Mutating a nanobody against a bacterial DUF2017 protein

The target was a bacterial DUF2017 domain-containing protein.

Target sequence: MIPFVRRADGVHLGMSSGERGVLTSLTEQLQQVLDGDLSSDPVAARMFPDAYRDDPDASAEFRRWTESDLVAQKTTNASTVHAWLTGARDGAFTSEDEQAWLRCLTDLRLTIADRLGIVDAATEAQSYGADTGVGLRDVYDWLGYVQEHLVETLTSAR

Starting nanobody, numbered sequentially along the chain: QVQLQESGGGLVAAGGSLRLSCAASGNLSGIVARGWYRQAPGKERELVASIFLSGTIKYADSVKGRFTISRDNAKNTVYLAMASLKPEDTAVYYCAAEGYEVDLTGAKLTIEDDYWGQGTQVTVSS

In silico complex, binder last:
Amino acid sequence: MIPFVRRADGVHLGMSSGERGVLTSLTEQLQQVLDGDLSSDPVAARMFPDAYRDDPDASAEFRRWTESDLVAQKTTNASTVHAWLTGARDGAFTSEDEQAWLRCLTDLRLTIADRLGIVDAATEAQSYGADTGVGLRDVYDWLGYVQEHLVETLTSAR
Amino acid sequence: QVQLQESGGGLVAAGGSLRLSCAASGNLSGIVARGWYRQAPGKERELVASIFLSGTIKYADSVKGRFTISRDNAKNTVYLAMASLKPEDTAVYYCAAEGYEVDLTGAKLTIEDDYWGQGTQVTVSS
């Protein structure tokens, strides 16, 4: 199934029931990660880059304040995507839906990349050693395809 | 909760072709791989071909170049096109659907229970 379909009234969610099921599980787990203790989760470095590295005190205070706002925004994005996947939303994407999908897909890929240890090509190649690595890598590659297709569909929609 | 139904089996002369179909119904949530296995008399069931969520395809060495797996996600159907059939391909062919449990908290993927069709007989005569 094509993940996103352009129609006369805009972009619609495509995806098969199996694909929606996988994404539903992933978005629910992302919400659990965001609701958990991020200070102890290495994914935080990927999700919340340090904008003030040249001023450690200002960067630390800014990061604490900004992370609270960003966690709330990431949680809202995941909730929006979840609503689309479960049928609570349908029809054409609004601009807000488009951004929620792009950002949520990015957050999912960053989380999976952290769990896979995908920091560079050599680490990525080493992740193929176990059954867990093969399946999780396949999901990571699939999310990349989904996001690329969304970007292509939105760009052609101007 | 997933039900799988094979069709397209039968008797065919060596060198011939067959196309197997596997329609899936029920709750397909979490199914990330579909495939074909076969079991010849007195042998263990073996992988023939599989197609993953990303579109990655794997074949057993014994069928590479002769068999082609494909899917139609809109119809929830997976196909196995079999060409240049040999008597050694005689077996019951089963379609399978595999669920993955992805655990982002632990970065562990556990293969859940597989779903299996009832099987379809393929007999290749000399």
């Amino acid at each position: 199934m094509i993940p996103f379909v352009r129609r006369a009234d805009g972009v619609h969610l495509g995806m098969s029931s199996g694909e929606r099921g996988v994404l539903t599980s992933l978005t629910e787990q992302l919400q659990q990660v965001l609701d958990g203790d991020l200070s102890s989760d290495p994914v935080a470095a990927r999700m919340f880059p340090d904008a003030y590295r040249d001023d450690p005190d200002a960067s630390a205070e800014f990061r604490r304040w900004t992370e609270s706002d960003l966690v709330a925004q990431k949680t809202t994005n995941a909730s929006t995507v979840h609503a689309w996947l479960t049928g609570a939303r349908d029809g054409a994407f609004t601009s807000e839906d488009e951004q929620a999908w792009l950002r949520c897909l990015t957050d999912l890929r960053l989380t999976i990349a952290d769990r896979l240890g995908i920091v560079d090509a050599a680490t990525e190649a080493q992740s193929y050693g176990a059954d867990t690595g093969v399946g999780l890598r396949d999901v990571y590659d699939w999310l990349g395809y989904v996001q690329e297709h969304l970007v292509e569909t939105l760009t052609s929609a101007r | 909760q997933v039900q799988l139904q094979e069709s397209g089996g039968g008797l065919v002369a060596a060198g011939g072709s067959l196309r197997l179909s596997c329609a899936a119904s029920g709750n397909l949530s979490g199914i990330v791989a579909r495939g074909w296995y076969r079991q010849a008399p007195g042998k263990e069931r073996e992988l023939v071909a599989s197609i993953f969520l990303s579109g990655t395809i794997k074949y057993a060495d014994s069928v590479k170049g002769r068999f082609t797996i494909s899917r139609d996600n809109a119809k929830n159907t997976v196909y196995l096109a079999m060409a240049s059939l040999k008597p050694e391909d005689t077996a019951v062919y089963y379609c399978a659907a595999e669920g993955y449990e992805v655990d982002l908290t632990g970065a562990k993927l556990t293969i859940e229970d597989d779903y299996w069709g009832q099987g379809t007989q393929v007999t290749v005569s000399s």

Every structure and binding outcome here was predicted from a computed model, and none was measured.

The first design, V32L+T105P+L109V, was favored by the calculation over the starting nanobody. In CDR1, the longer L32 packed against target V22, which valine had only grazed. In CDR3, P105 settled against target Q29, and V109 met target G135 and L136, where leucine had made no lasting contact. Closer packing probably explained the gain, though no single mutation could be credited. This design became the baseline.

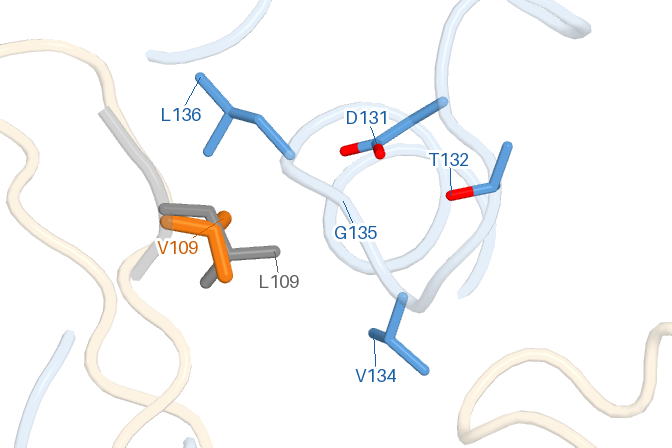
L109V near target V134, G135 and L136, with the old side chain in gray, the new one in orange and target residues in blue. The close-ups each come from a single predicted structure, whose polar contacts are dashed; the text goes by what most predictions agree on, which may be fewer bonds.

A107G+I111L was expected to help. Glycine gave up alanine's packing against target R115, while binder position 111 stayed off the interface. Nearby, the binder's P105 backbone gained a hydrogen bond to target R115 and binder L104 reached target L30, although CDR2 lost its hydrogen bonds to target D138. Removing a methyl group may have let CDR3 seat more closely. Both mutations joined the baseline.

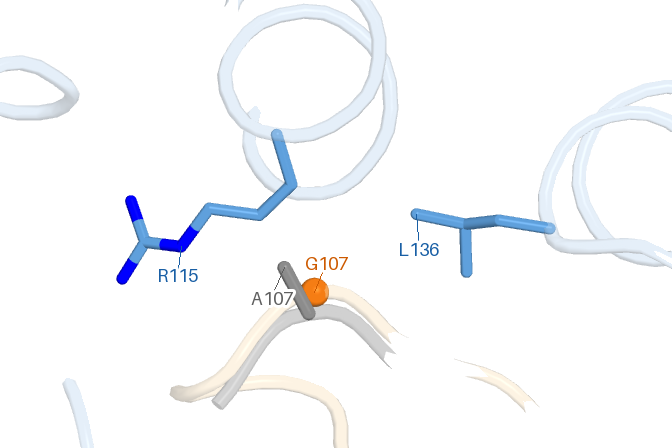
A107G beside target R115 and L136.

The calculation strongly disfavored L28M+S29G+Y100N. Binder Y100 had packed against target V134 and hydrogen-bonded to its backbone. The variant docked differently, with N100 brushing target V151, M28 skimming target R109 and Y140, and the G29 backbone bonding to target R109. Losing the aromatic ring may have removed an anchor for the earlier orientation. The baseline was kept.

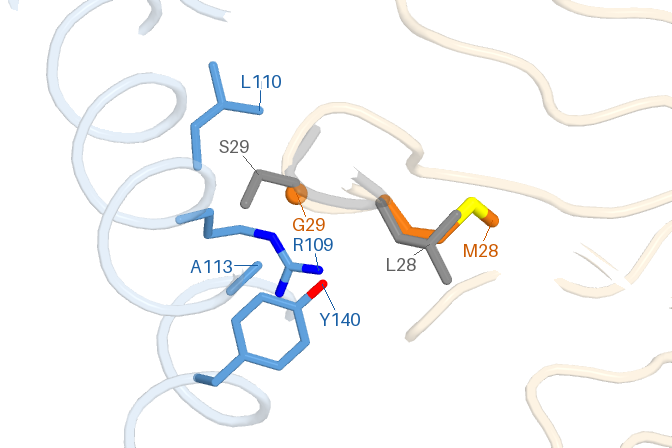
S29G+L28M near target R109 and Y140, with the old binder overlaid on the variant's pose.

L28P+V102A was expected to make little difference, and was not carried forward. P28 lost a faint contact with target G18. A102 no longer packed against target L26 but kept the backbone hydrogen bond to target Q29, which needs no particular side chain. Elsewhere, binder I31 replaced L32 against target V22 and CDR2 regained backbone bonds to target D138, possibly offsetting the losses.

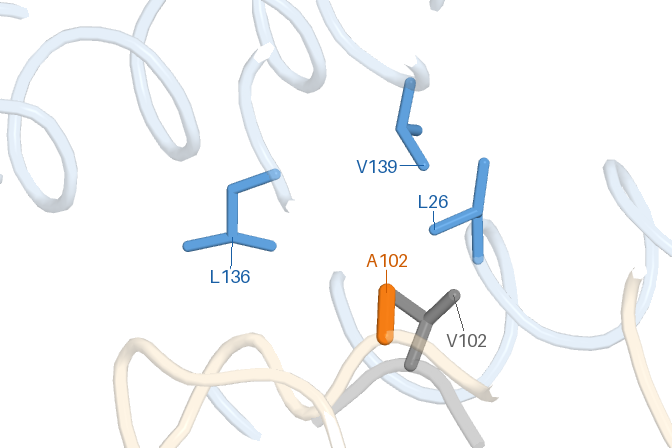
V102A near target L26, L136 and V139.

Y100W+L104F+P105K was expected to hurt considerably. W100 lay against target T132, abandoning tyrosine's contacts with target V134. K105 lost proline's packing against target Q29 and V33 and its backbone bond to target R115. F104 kept leucine's partners, target Q29, L30, T111 and I112, and added target L26, V33 and L108, but this wider hydrophobic contact did not rescue the combination.

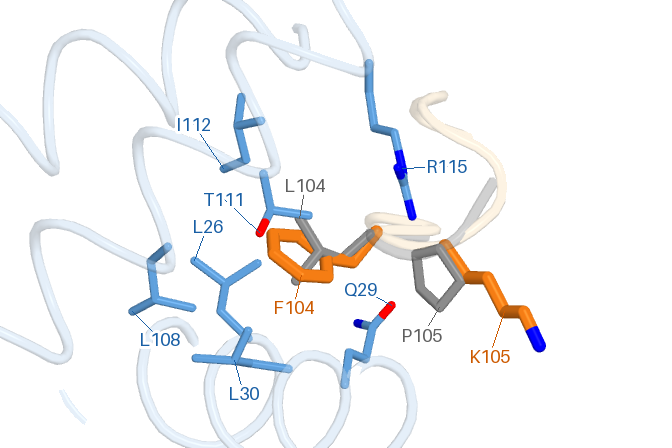
L104F+P105K among target L26, Q29, L30, I112 and R115.

D103E+P105Y was disfavored by the calculation. E103, like the aspartate before it, only brushed target Q29. Y105 retained the backbone bond to target R115 but lost the packing against target Q29 and V33. Proline's compact ring, which also restrains the loop, seemed to suit this helical surface better than a large aromatic group.

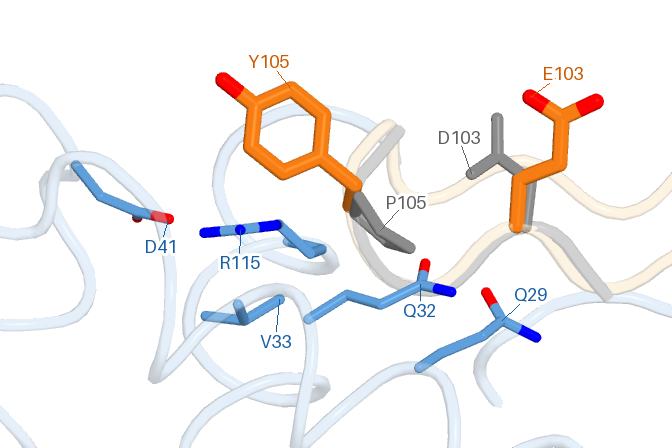
P105Y+D103E near target Q29, V33 and R115.

S29L+Y100L+G107Y was strongly disfavored. The variant could not be placed reliably on the target, so its contacts were unknown. It removed the tyrosine that had held target V134 and added bulk at positions lying close to target G21 and R115. Either kind of change could have disturbed the fit.

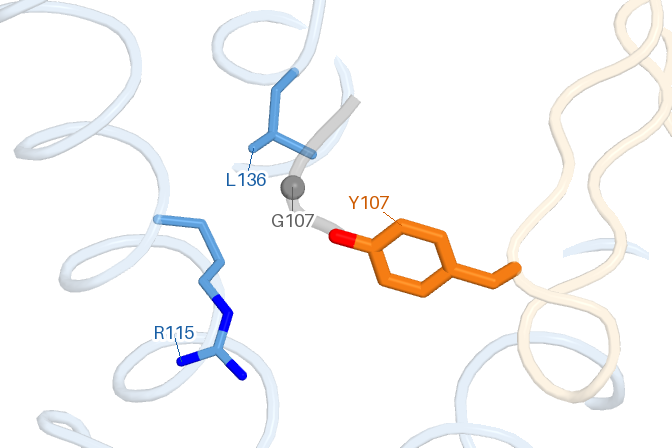
G107Y beside target R115 and L136, with the variant overlaid on the baseline pose.

For L32I+L53W+Y100M, the expected harm was large, and no dependable binding arrangement emerged. In the baseline, L32 had rested against target V22 and V134, L53 against target V22 and W142, and Y100 against target V134. The replacements were all hydrophobic, which suggested that this surface also required particular side-chain shapes.

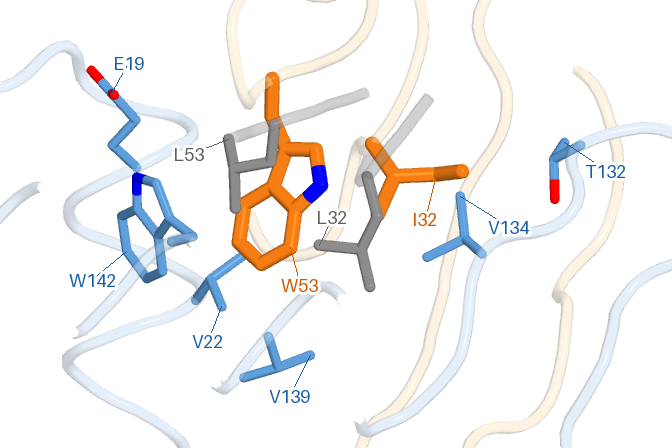
L53W+L32I near target V22, V134 and W142.

S54T+Y100Q+L104F was heavily disfavored by the calculation, and its position on the target remained uncertain. Threonine added a branch where serine had fitted against target D141 and W142, glutamine replaced the ring beside target V134, and phenylalanine enlarged an already well-surrounded residue. Their separate effects could not be resolved.

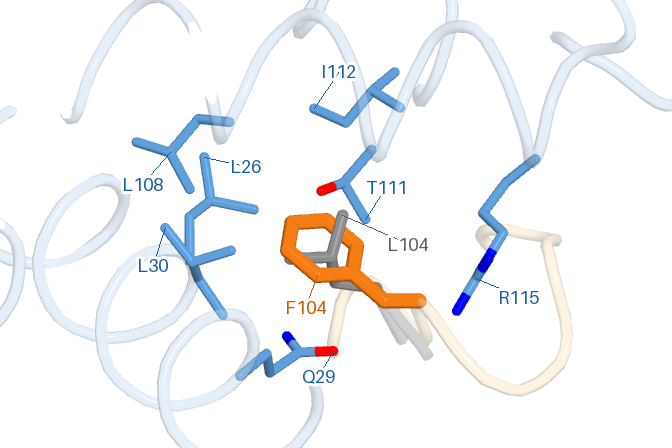
L104F among target L26, L30, L108, T111 and I112.

L32M+D103E+L104I was expected to hurt badly. No trustworthy complex was available to show new contacts. Isoleucine matches leucine in size but branches nearer the backbone, so it may have fitted poorly among target L30, T111 and I112. A more flexible methionine at binder position 32 could also have contributed.

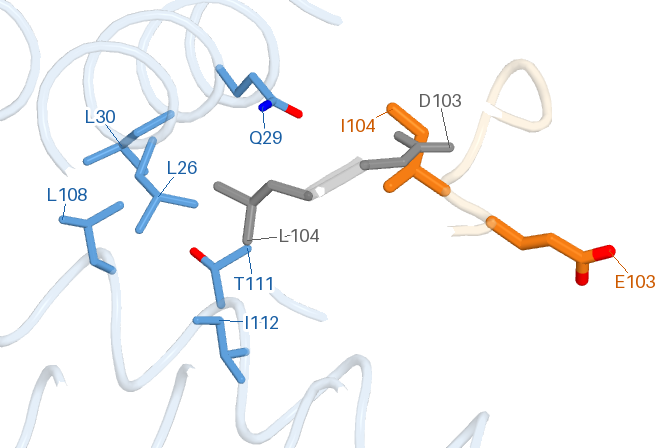
L104I+D103E near target Q29, L30 and I112, with the variant overlaid on the baseline pose.

The calculation was roughly indifferent to K58S+D103N. S58 lost lysine's hydrogen bond to the backbone of target D131, while N103 stayed at the margin of target Q29, suggesting that binder position 103 did not need a negative charge. Binder Y100 lost its hydrogen bond to target V134, and CDR2 regained bonds to target D138. The baseline stayed unchanged.

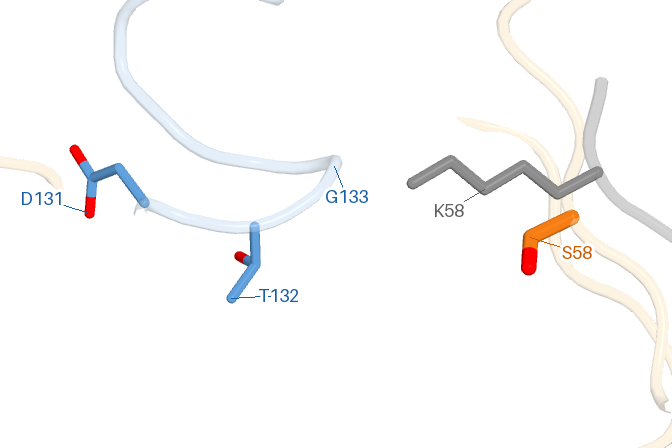
K58S beside target D131, T132 and G133.

P105R+G107L was strongly disfavored. R105 formed a salt bridge with target D41 and still touched target V33, but lost proline's packing against target Q29 and its backbone bond to target R115. L107 now pressed against that same arginine. The new charge pair apparently could not make up for disturbing this turn of CDR3.

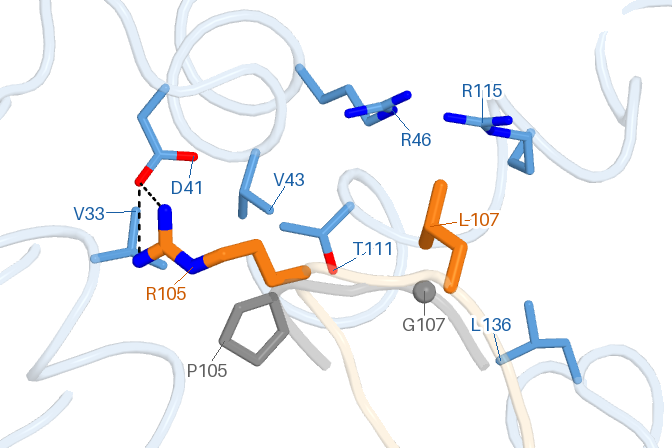
P105R+G107L near target V33, D41 and R115.

E98Q+D103R+G107L was expected to hurt substantially, and the model found no convincing placement. Binder E98 and D103 had made little or no contact with the target, so lost contacts did not explain the result. Possible causes included a more positive loop near target R115 and leucine's bulk in place of glycine.

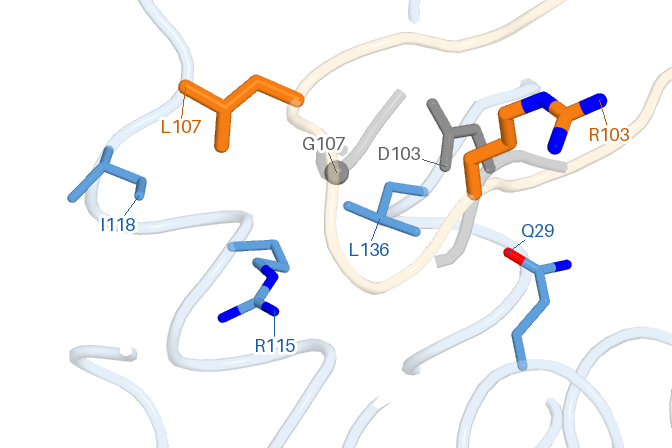
G107L+D103R near target Q29, R115 and L136.

The calculation heavily disfavored L104N+K108S, again leaving the arrangement of the complex unresolved. Binder K108 had only skimmed target L136, whereas L104 had nestled among target Q29, L30, T111 and I112. Asparagine was the likelier cause, because burying an amide in mostly nonpolar surroundings costs it hydrogen bonds to water.

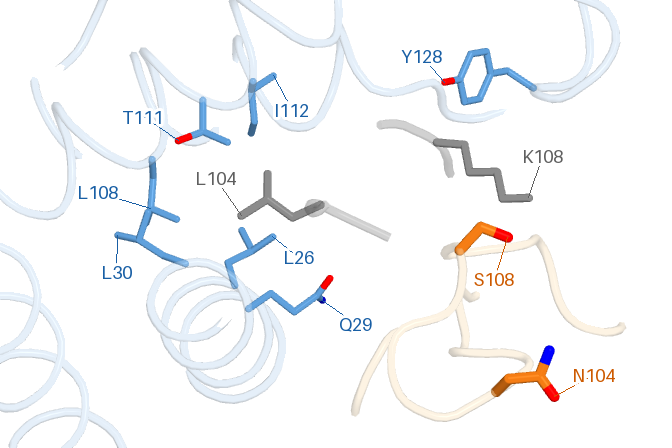
L104N+K108S near target L30, I112 and Y128, with the variant overlaid on the baseline pose.

A33E+F52R+T56S was favored by the calculation. Binder F52 had packed against target V134 and D138. Arginine preserved that packing and added salt bridges to target D131 and D138 and a hydrogen bond to the backbone of target G133. E33 packed against target V134, S56 stayed clear of the target, and binder K58 gained a salt bridge to target D131. Matching this acidic patch with positive charge plausibly outweighed the loss of binder Y100's hydrogen bond and binder V102's packing, though arginine was never tested alone. All three mutations entered the baseline.

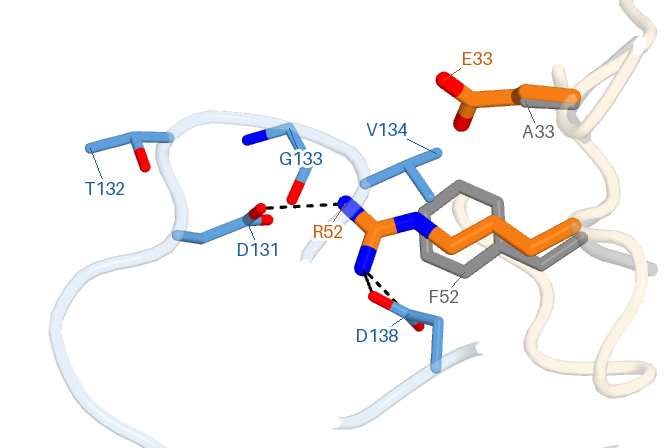
F52R+A33E near target D131, G133, V134 and D138.

S29I+V102I+G107A was expected to hurt relative to this new baseline. I29 still touched target G21 but lost serine's backbone hydrogen bond with target V22. I102 simply kept the backbone bond to target Q29. A107 packed against target R115 again, and binder L104 lost target L30, reversing changes seen when the glycine was introduced. This hinted that even a methyl group could shift the loop.

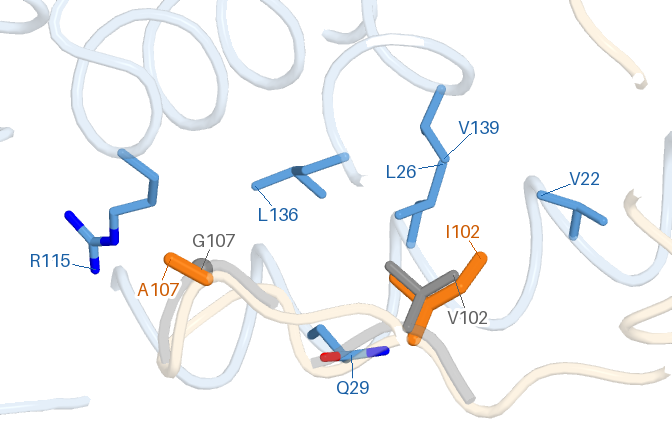
V102I+G107A near target L26, Q29, R115 and L136.

L28S+E33Q+L104F was strongly disfavored by the calculation. S28 lost its faint contacts and Q33 came away from target V134. Binder L32 and R52 also lost that valine, and R52 lost its salt bridge to target D138. F104 again touched more of the target than leucine had, so the larger ring may have gained local contact at the expense of the overall fit, though E33Q could also have been responsible.

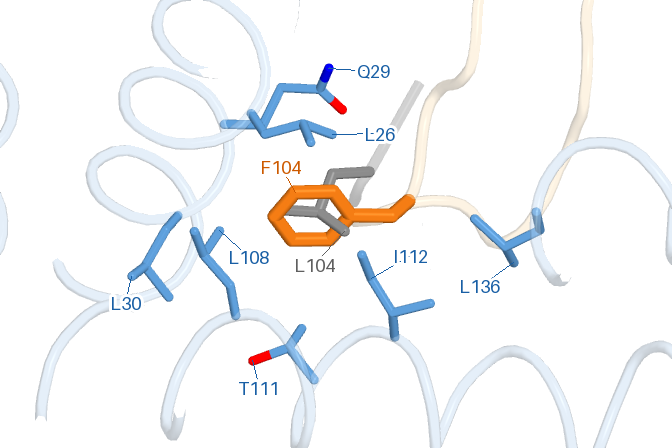
L104F among target L26, Q29, L30, L108 and I112.

L32D+L104M+V109A was expected to hurt greatly. D32 exchanged leucine's packing against target V22 and V134 for a negative charge close to target D138, a likely source of repulsion. The salt bridges from binder R52 to target D138 and from binder K58 to target D131 disappeared. A109 no longer reached target V134, and M104's added contacts with target L26 and L108 did not compensate.

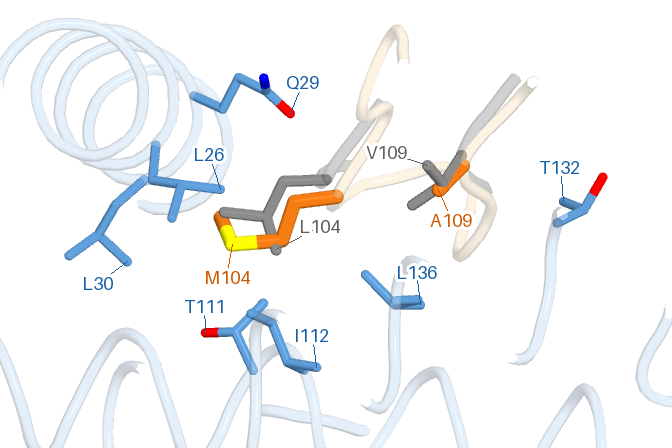
L104M+V109A near target L26, L30, I112 and L136.

The best design was therefore the baseline reached with A33E+F52R+T56S. In full it carried V32L+A33E+F52R+T56S+T105P+A107G+L109V+I111L. The calculation strongly favored it over the starting nanobody, and its interface was predicted with confidence.

Final sequence: QVQLQESGGGLVAAGGSLRLSCAASGNLSGILERGWYRQAPGKERELVASIRLSGSIKYADSVKGRFTISRDNAKNTVYLAMASLKPEDTAVYYCAAEGYEVDLPGGKVTLEDDYWGQGTQVTVSS

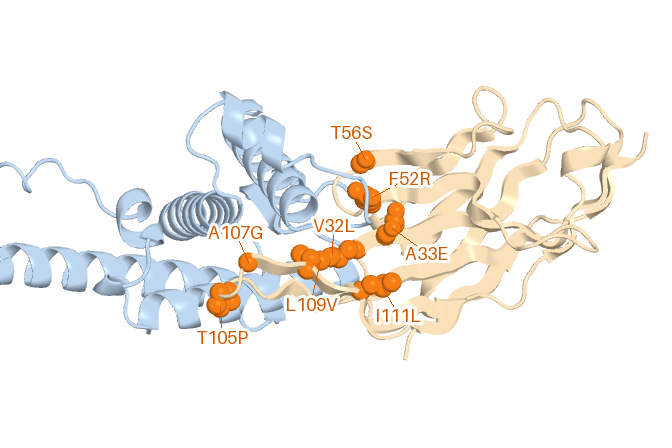
The whole final complex, with the target in pale blue, the binder in pale orange and side chains that differ from the start as orange spheres.

Against this target's helices, the predictions favored a compact CDR3 turn: leucine at binder position 104 among target L30, T111 and I112, proline at 105 against target Q29 and V33, and glycine at 107, with the loop's backbone bonding to target Q29 and R115. Around target V22, V134 and W142, they favored nonpolar packing from binder L32, L53, Y100 and V109. Every design that replaced binder Y100 or L104 fared far worse, and the tyrosine's ring seemed to matter more than its hydrogen bond. Facing target D131 and D138, they favored long, positive side chains, binder R52 and K58, with binder E33 packed nearby.

The predictions disfavored designs with an acid at binder position 32, a polar, larger or differently branched residue at 104, or added bulk at 105 or 107. They tolerated some changes at binder positions 28, 58, 102 and 103. Because mutations always came in groups, each positional preference remained an inference. Overall, the predictions favored keeping the hydrophobic fit and the charge pairing intact together over gaining contacts at any one residue.